# Edits to a nanobody interface on a DUF2949 domain-containing protein

The target is a DUF2949 domain-containing protein from *Acaryochloris*.

Target sequence: MSSPSQQQLIHYLQSDLGVSEKAIDLAVRLQQPLQGPIHILLWQYGLIDIVQLGKAIEWWVNEREDVTSRG

Starting design, a nanobody, with both chains numbered sequentially from the first residue shown: QVQLQESGGGSVQAGGSLTLSCAASGYTSSGIFSGWFRQAPGKENEGVAAISSTIGHITYADSVKGRFTISRDNAKDTVYLRMNSLKPEDTAIYYCASLYYDDGYGDWYVYWGQGTQVTVSS

This is the structural model for those sequences.
């Protein structure tokens, strides 16, 4: 598991933002190791809009800031 | 480390135009995402426009469609927001955000600029 945050991000996308399991499955299948986090891929393929993307970015930033500072 | 610097803000009358720039400096691979966000006093942060550096996908908030245009100059590592037909409700601090792989962090990281004020008078 690359980090708990991708699994948590997927949950957030589905439960809070209403992203379908089909859209998540497609993005996961298209994801390559260095293409970026899944919410960017979802947005690039038109599976989420800019409102959903902004919320996902805010969520993702808040969750990841703790990882670096814990050092 | 990537640093983002916004410029191009200012005051303009309603119906006027401004172009914002967001210049990135520092080393990293190409960014994969850039976007403009804005915050007016007493309001939540709002996504305005976003562009993918890889496939060129672009989206806009409904409130700015047809008036704003986002673009990217990869050679200068700079993202632009051309704002036409400005309205008083566009008044806000505009922030750029870009997603780069951060070698020190070991993962993708969102970098933010310091913000540039846009004020539109009626």
């Amino acid at each position: 598991m690359s980090s708990p945050s991708q699994q948590q991000l997927i949950h957030y996308l589905q439960s809070d933002l209403g992203v379908s399991e089909k859209a998540i499955d497609l993005a996961v299948r298209l994801q390559q190791p260095l293409q970026g986090p899944i919410h960017i891929l979802l947005w690039q393929y038109g599976l989420i809009d800019i409102v959903q993307l902004g919320k996902a970015i805010e969520w993702w930033v808040n969750e990841r800031e703790d990882v670096t500072s814990r050092g | 480390q990537v640093q983002l610097q916004e410029s191009g803000g200012g005051s303009v009358q309603a119906g006027g135009s401004l172009t914002l720039s967001c210049a990135a400096s520092g080393y990293t691979s190409s960014g994969i995402f850039s976007g403009w966000f804005r915050q007016a006093p007493g309001k939540e942060n709002e996504g305005v426009a976003a562009i993918s550096s890889t496939i060129g996908h672009i989206t806009y908030a409904d409130s700015v469609k047809g008036r704003f245009t986002i673009s990217r100059d990869n050679a200068k590592d700079t993202v632009y927001l051309r704002m036409n037909s400005l309205k008083p409700e566009d008044t806000a601090i505009y922030y750029c955000a870009s997603l780069y792989y951060d070698d020190g962090y070991g993962d993708w990281y969102v970098y933010w600029g310091q913000g540039t004020q846009v004020t539109v008078s009626s």

The structures and the binding effects described here were all computed; plausible as they may be, none has been measured.

## CDR1 and CDR2 on the I40 to Q44 helix

The first variant combined F to Y at position 33 with I to V at position 55. Under these edits, the predicted affinity of this binder moved upward, and the variant became the best design so far. Binder residue F33, in CDR1, had packed against I40, W43, L53 and I57 of the target, and Y33 kept all four contacts. In CDR2, V55 held the same contact with Q44 that I55 had made. The neighbouring binder residue I32 also gained contact with I40. Tyrosine retains the aromatic ring that suits this largely nonpolar pocket, which may be why it was accepted, but the two edits were not separated and neither can be credited alone.

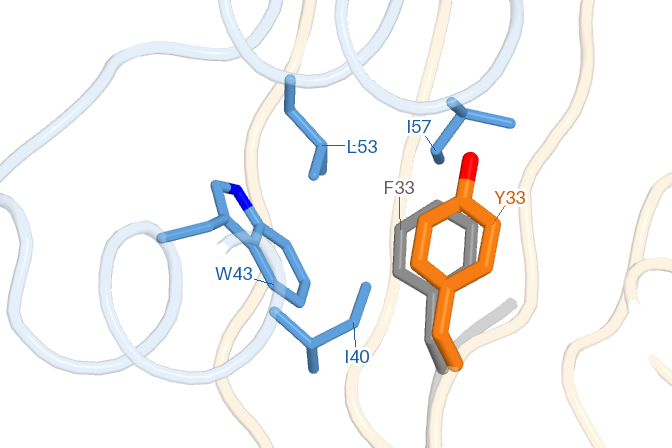
Close-up of F to Y at position 33, with the old side chain in gray, the new one in orange and target residues I40, W43, L53 and I57 in blue. Only one of the repeated predictions is pictured each time, with dashes for its possible hydrogen bonds; only those that persist from model to model count as bonds in the text.

## W108 and Y109 in CDR3

The next variant carried W to R at position 108. In the event of this edit, affinity for the target would probably decrease, and by a large margin, so the best design so far was kept. W108 of the binder lay against L34, Q35, G36 and P37, a loop of the target. The model could not place R108 with confidence, so its new contacts cannot be described. A likely reason for the loss is that a charged side chain replaced a broad aromatic one on a mostly nonpolar surface.

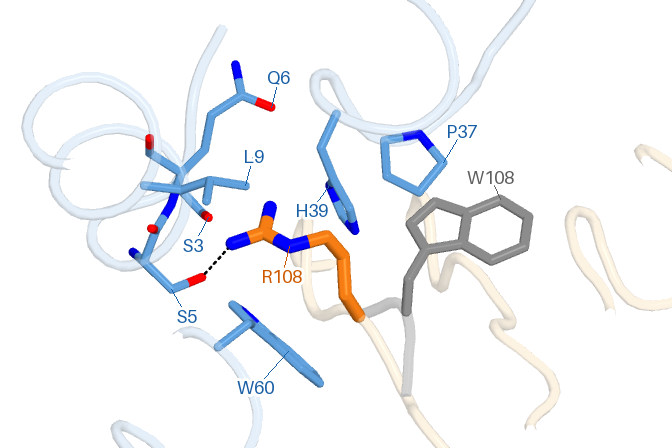
Close-up of W to R at position 108, with target residues L9, P37, H39 and W60 among those drawn.

One position further along, the edit was Y to A at position 109. For this variant, the predicted binding affinity held roughly steady, and the edit was not carried forward. Neither Y109 nor A109 made a lasting contact with the target. Removing a side chain that was not engaged would be expected to cost little, which fits the result.

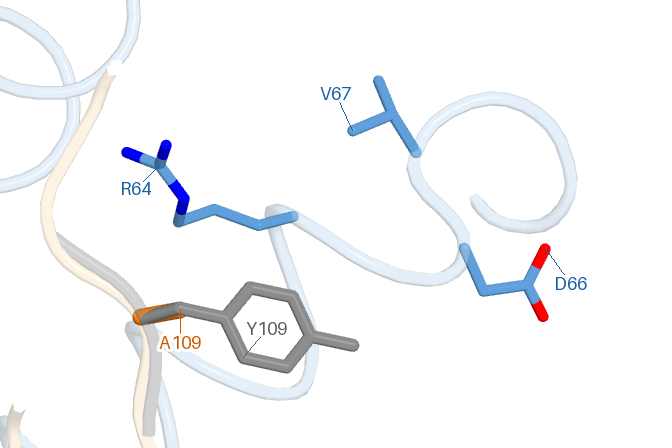
Close-up of Y to A at position 109, with target residues R64, D66 and V67 drawn.

## CDR2 and CDR3 edited together

A double variant paired S to D at position 52 with Y to L at position 109. Model output for the pair indicated impaired binding to the target, and the best design so far stood. S52, in CDR2, had packed on W43 and Q44 and formed a hydrogen bond to Q44. D52 still touched both target residues but lost that bond, and V55 of the binder lost its contact with Q44. L109, like Y109, had no steady partner. The lost contacts around Q44 offer a possible reason for the decline, although leucine at 109 was not tested alone.

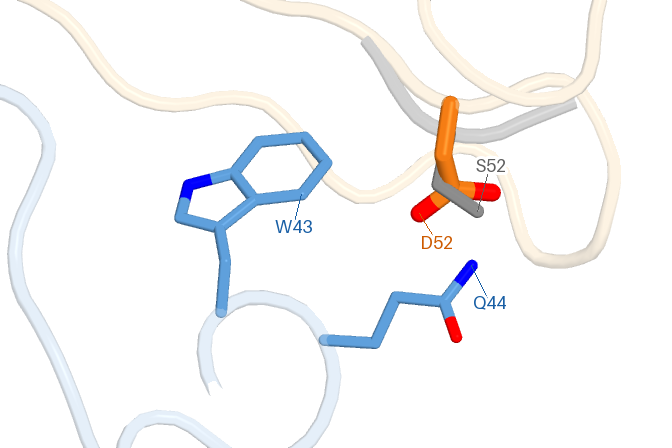
Close-up of S to D at position 52, with target residues W43 and Q44 drawn.

Another double variant joined T to M at position 59 with W to K at position 108. Under these edits, the predicted affinity of this binder moved sharply downward, and neither was kept. T59, in CDR2, had packed on W43 and hydrogen-bonded to it, while W108 covered the L34 to P37 loop. Neither replacement was placed reliably. The setback at least agrees with the earlier variant at 108, where a positive charge was also predicted to be costly, but the share owed to M59 is unknown.

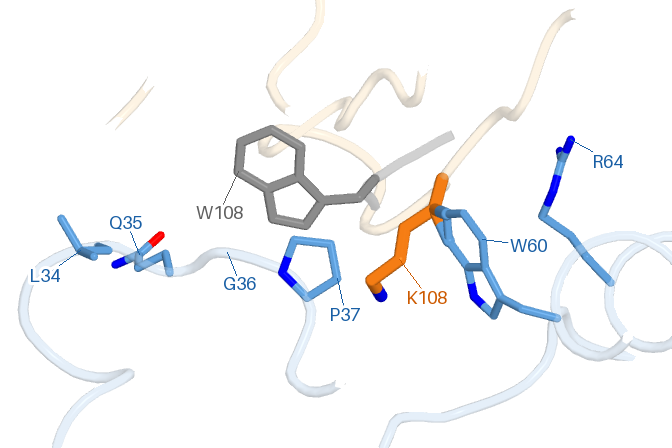
Close-up of W to K at position 108, with target residues L34, Q35, G36, P37, W60 and R64 drawn.

## CDR2 and the start of CDR1

The following variant had I to Y at position 51. In the event of this edit, affinity for the target would probably stay about where it was, and the best design so far did not change. I51 sits in CDR2 at the margin of the interface, with only a slight contact to W43. Y51 made the same slight contact, so the larger ring appeared to gain nothing there.

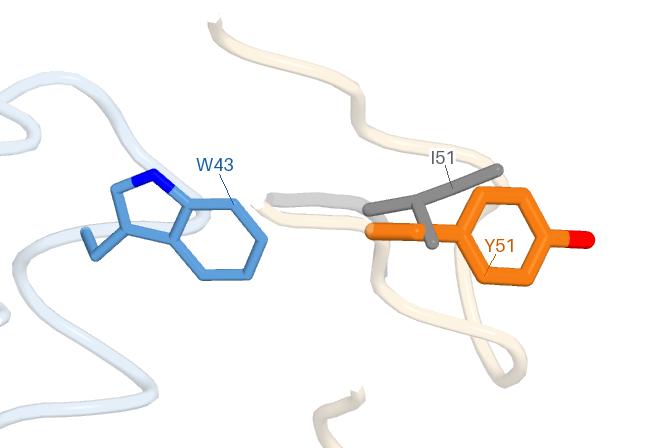
Close-up of I to Y at position 51, with target residue W43 drawn.

In CDR1, the edit was I to P at position 32. For this variant, the predicted binding affinity improved, and P32 was carried forward. I32 had packed on G36 and I40 of the target. P32 gave up G36 and kept I40, while its backbone formed a new hydrogen bond to Q44. That added polar contact may have outweighed the smaller packing surface.

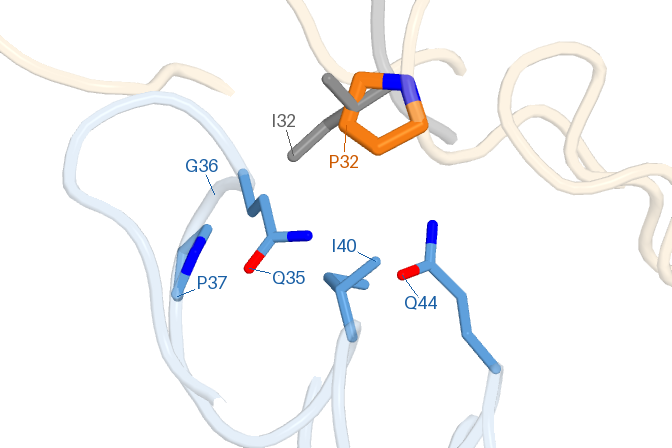
Close-up of I to P at position 32, with target residues Q35, G36, P37, I40 and Q44 drawn.

Back in CDR2, the edit was V to T at position 55. Model output for this variant indicated essentially unaltered binding to the target, so V55 remained. Both side chains packed on Q44, and threonine gained no hydrogen bond. The two are close in size, which probably explains why the exchange made so little difference.

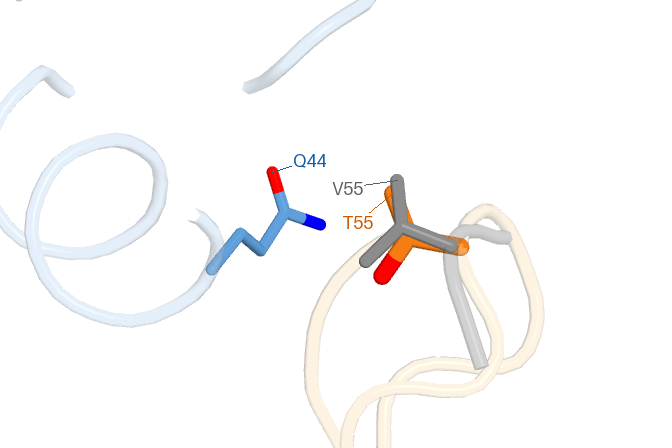
Close-up of V to T at position 55, with target residue Q44 drawn.

Position 51 was then edited again, from I to W. Under this edit, the predicted affinity of this binder moved far downward, and the best design so far was retained. W51 grazed W43 much as I51 had, and D107 of the binder gained packing on R64. These contacts do not account for the drop. Tyrosine had been tolerated here, so the still greater bulk of tryptophan may be the difficulty.

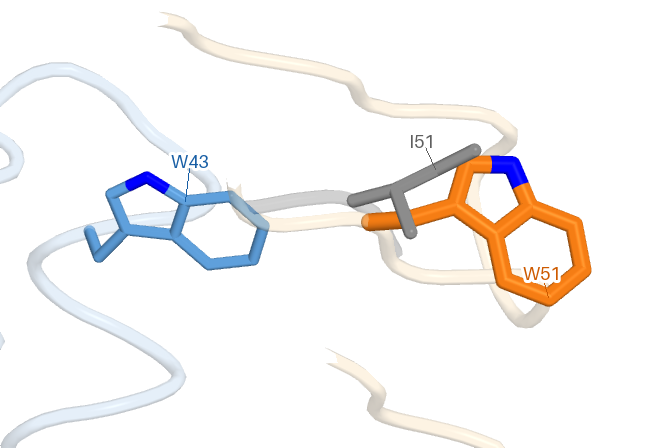
Close-up of I to W at position 51, with target residue W43 drawn.

The next variant held H to Y at position 57. In the event of this edit, affinity for the target would probably stay nearly put, and H57 was kept. The H57 side chain, in CDR2, had packed on W43 and Q44 and hydrogen-bonded to the backbone of W43. Y57 preserved the packing but not the bond. Elsewhere, W108 lost packing on W60 while its backbone gained a hydrogen bond to R64. The preserved aromatic packing may have helped offset the lost bond.

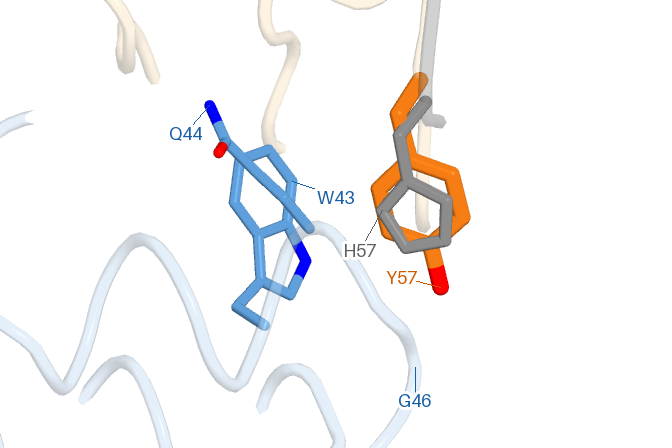
Close-up of H to Y at position 57, with target residues W43, Q44 and G46 drawn.

## CDR2 with positions 99 and 110 of CDR3

A further double variant placed H to R at position 57 alongside L to D at position 99. For this variant, the predicted binding affinity declined severely, and both edits were dropped. R57 reproduced every contact of H57, including the hydrogen bond to the backbone of W43. L99, in CDR3, had packed on I40, whereas D99 made only marginal contact with G36, P37 and I40. P32 also lost its packing on I40 and its backbone hydrogen bond to Q44. A negative charge beside nonpolar I40 is a plausible cause, but the edits were not tested apart.

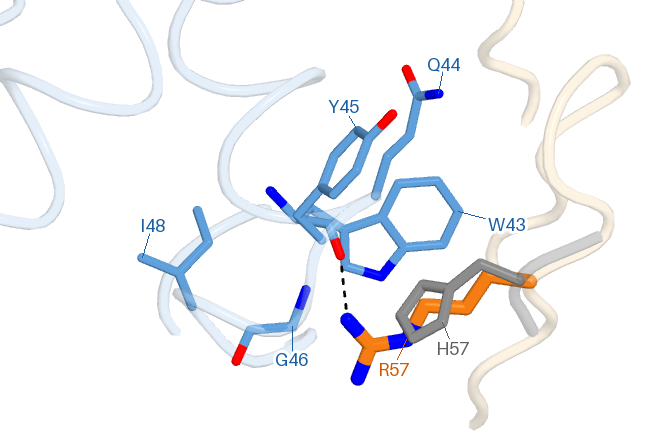
Close-up of H to R at position 57, with target residues W43, Q44, Y45, G46 and I48 drawn.

Near the end of CDR3, the edit was V to Y at position 110. Model output for this variant indicated improved binding to the target, and it became the best design so far. V110 had packed on I57, W60 and V61. Y110 kept those three, added packing on H39 and formed a hydrogen bond to it. W112 of the binder gained contact with I57, although W108 lost its packing on W60. A larger side chain that is both aromatic and polar appears to suit this mixed surface.

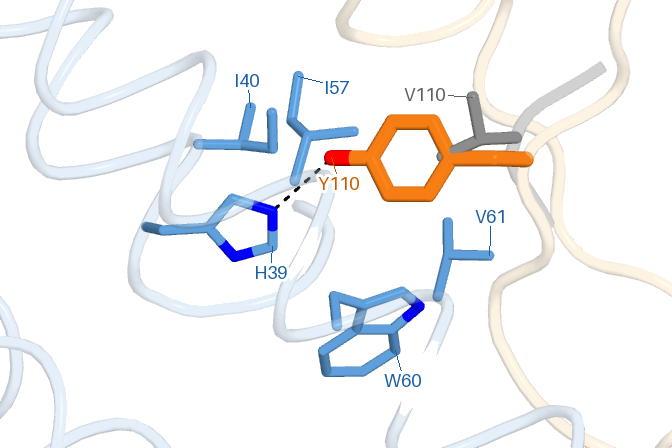
Close-up of V to Y at position 110, with target residues H39, I40, I57, W60 and V61 drawn.

The same region was then given L to Y at position 99 together with Y to F at position 110. Under these edits, the predicted affinity of this binder moved downward, and the previous best was kept. Y99 retained P37 and I40, reached I57 and W60, and hydrogen-bonded to H39. F110 lost the bond to H39 and its packing on H39 and W60. Y105 also lost R64, and W112 lost I57. The new contacts at 99 evidently did not compensate in the prediction, but which edit did the harm cannot be told.

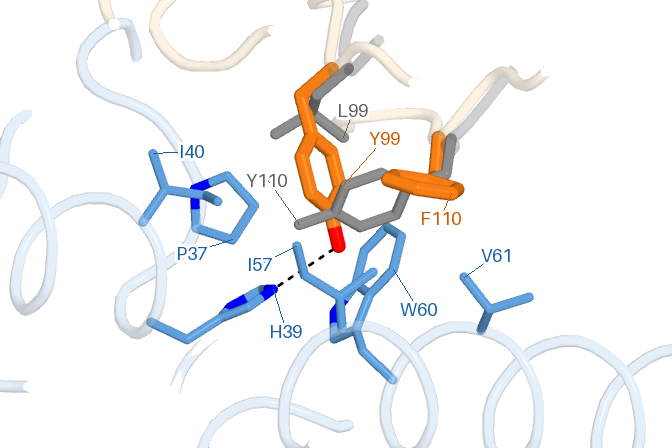
Close-up of L to Y at position 99 and Y to F at position 110, with target residues P37, H39, I40, I57, W60 and V61 drawn.

## Position 33 in CDR1

The next variant carried Y to L at position 33. In the event of this edit, affinity for the target would probably decrease, and Y33 stayed in place. L33 still packed on I40, W43 and I57 but no longer reached L53. Binder residues F37, L99 and Y105 also lost contacts, with G54, P37 and R64 respectively. Leucine is nonpolar but lacks an aromatic ring, so it may fill this pocket less well.

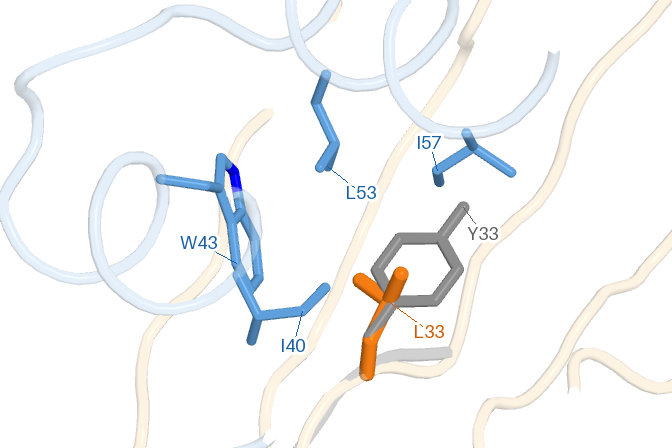
Close-up of Y to L at position 33, with target residues I40, W43, L53 and I57 drawn.

A related variant combined Y to R at position 33 with I to Y at position 51. For this variant, the predicted binding affinity declined by a large margin, and neither edit was adopted. No dependable placement emerged for R33 or Y51. Because Y51 alone had left the prediction nearly unchanged, suspicion falls on the charge of R33 in a largely nonpolar pocket, though an effect of the combination cannot be excluded.

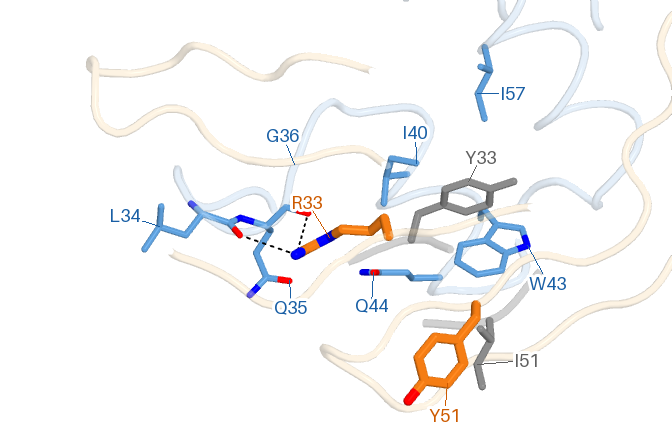
Close-up of Y to R at position 33 and I to Y at position 51, with target residues I40, W43, Q44 and I57 among those drawn.

## Positions 102 and 109 in CDR3

In CDR3, D to V at position 102 was joined with Y to R at position 109. Model output for the pair indicated improved binding to the target, and both edits were carried forward. Neither D102 nor V102 had a steady target contact. R109, by contrast, packed on E65, where Y109 had touched nothing consistently. D107 gained packing on W60, and the backbones of W108 and Y110 gained hydrogen bonds to W60 and E65. Y105 lost its packing on R64. Opposite charges on R109 and E65 may have favored the change, but the contribution of V102 was not isolated.

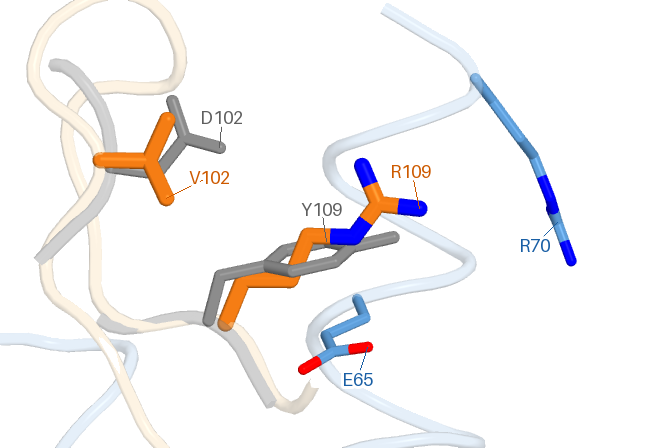
Close-up of D to V at position 102 and Y to R at position 109, with target residues E65 and R70 drawn.

## The complete design

This last variant was the best overall, and its predicted affinity was far better than that of the starting design. It carries P32, Y33, V55, V102, R109 and Y110.

Final design: QVQLQESGGGSVQAGGSLTLSCAASGYTSSGPYSGWFRQAPGKENEGVAAISSTVGHITYADSVKGRFTISRDNAKDTVYLRMNSLKPEDTAIYYCASLYYVDGYGDWRYYWGQGTQVTVSS

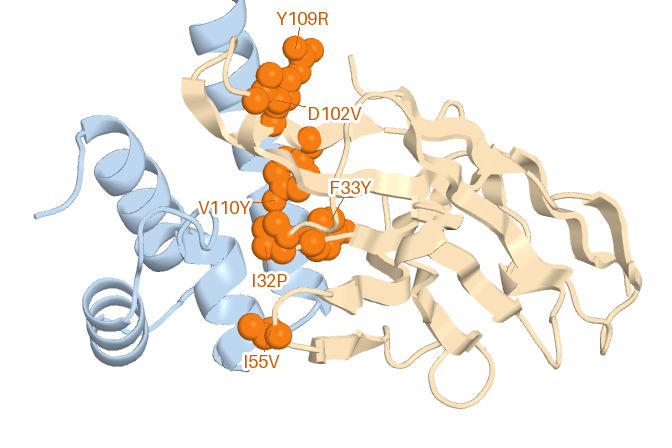
The whole final complex, with the target in pale blue, the binder in pale orange and the side chains that differ from the start shown as orange spheres.

## What this target wants from a binder

The predictions favor an aromatic side chain at position 33, set among I40, W43, L53 and I57. Phenylalanine and tyrosine both filled this pocket; leucine was predicted to be weaker, and arginine fared badly in a paired variant. At position 32, proline was favored, with packing on I40 and a backbone hydrogen bond to Q44.

In CDR2, the predictions favor keeping small, polar S52 and T59, which bond to Q44 and W43, although their replacements were tested only in pairs. Position 55 accepted valine or threonine against Q44, and position 57 accepted histidine or tyrosine over W43 and Q44. Position 51 has little room to contribute: tyrosine brought no clear gain, and tryptophan is best avoided.

In CDR3, W108 should stay broad and aromatic over the L34 to P37 loop, since both positively charged replacements were predicted to be very costly, lysine in a pair. A nonpolar L99 suits P37 and I40; aspartate and tyrosine there both came with losses, but never alone. Tyrosine is favored at position 110, where it meets H39, I57, W60 and V61. Arginine at 109 is a promising partner for E65, with the caution that it arrived together with V102. Across the site, the predictions favor aromatic and nonpolar side chains over the target's hydrophobic surface, polar ones around Q44, and charge mainly at the edge, where D107 meets R64 and R109 meets E65.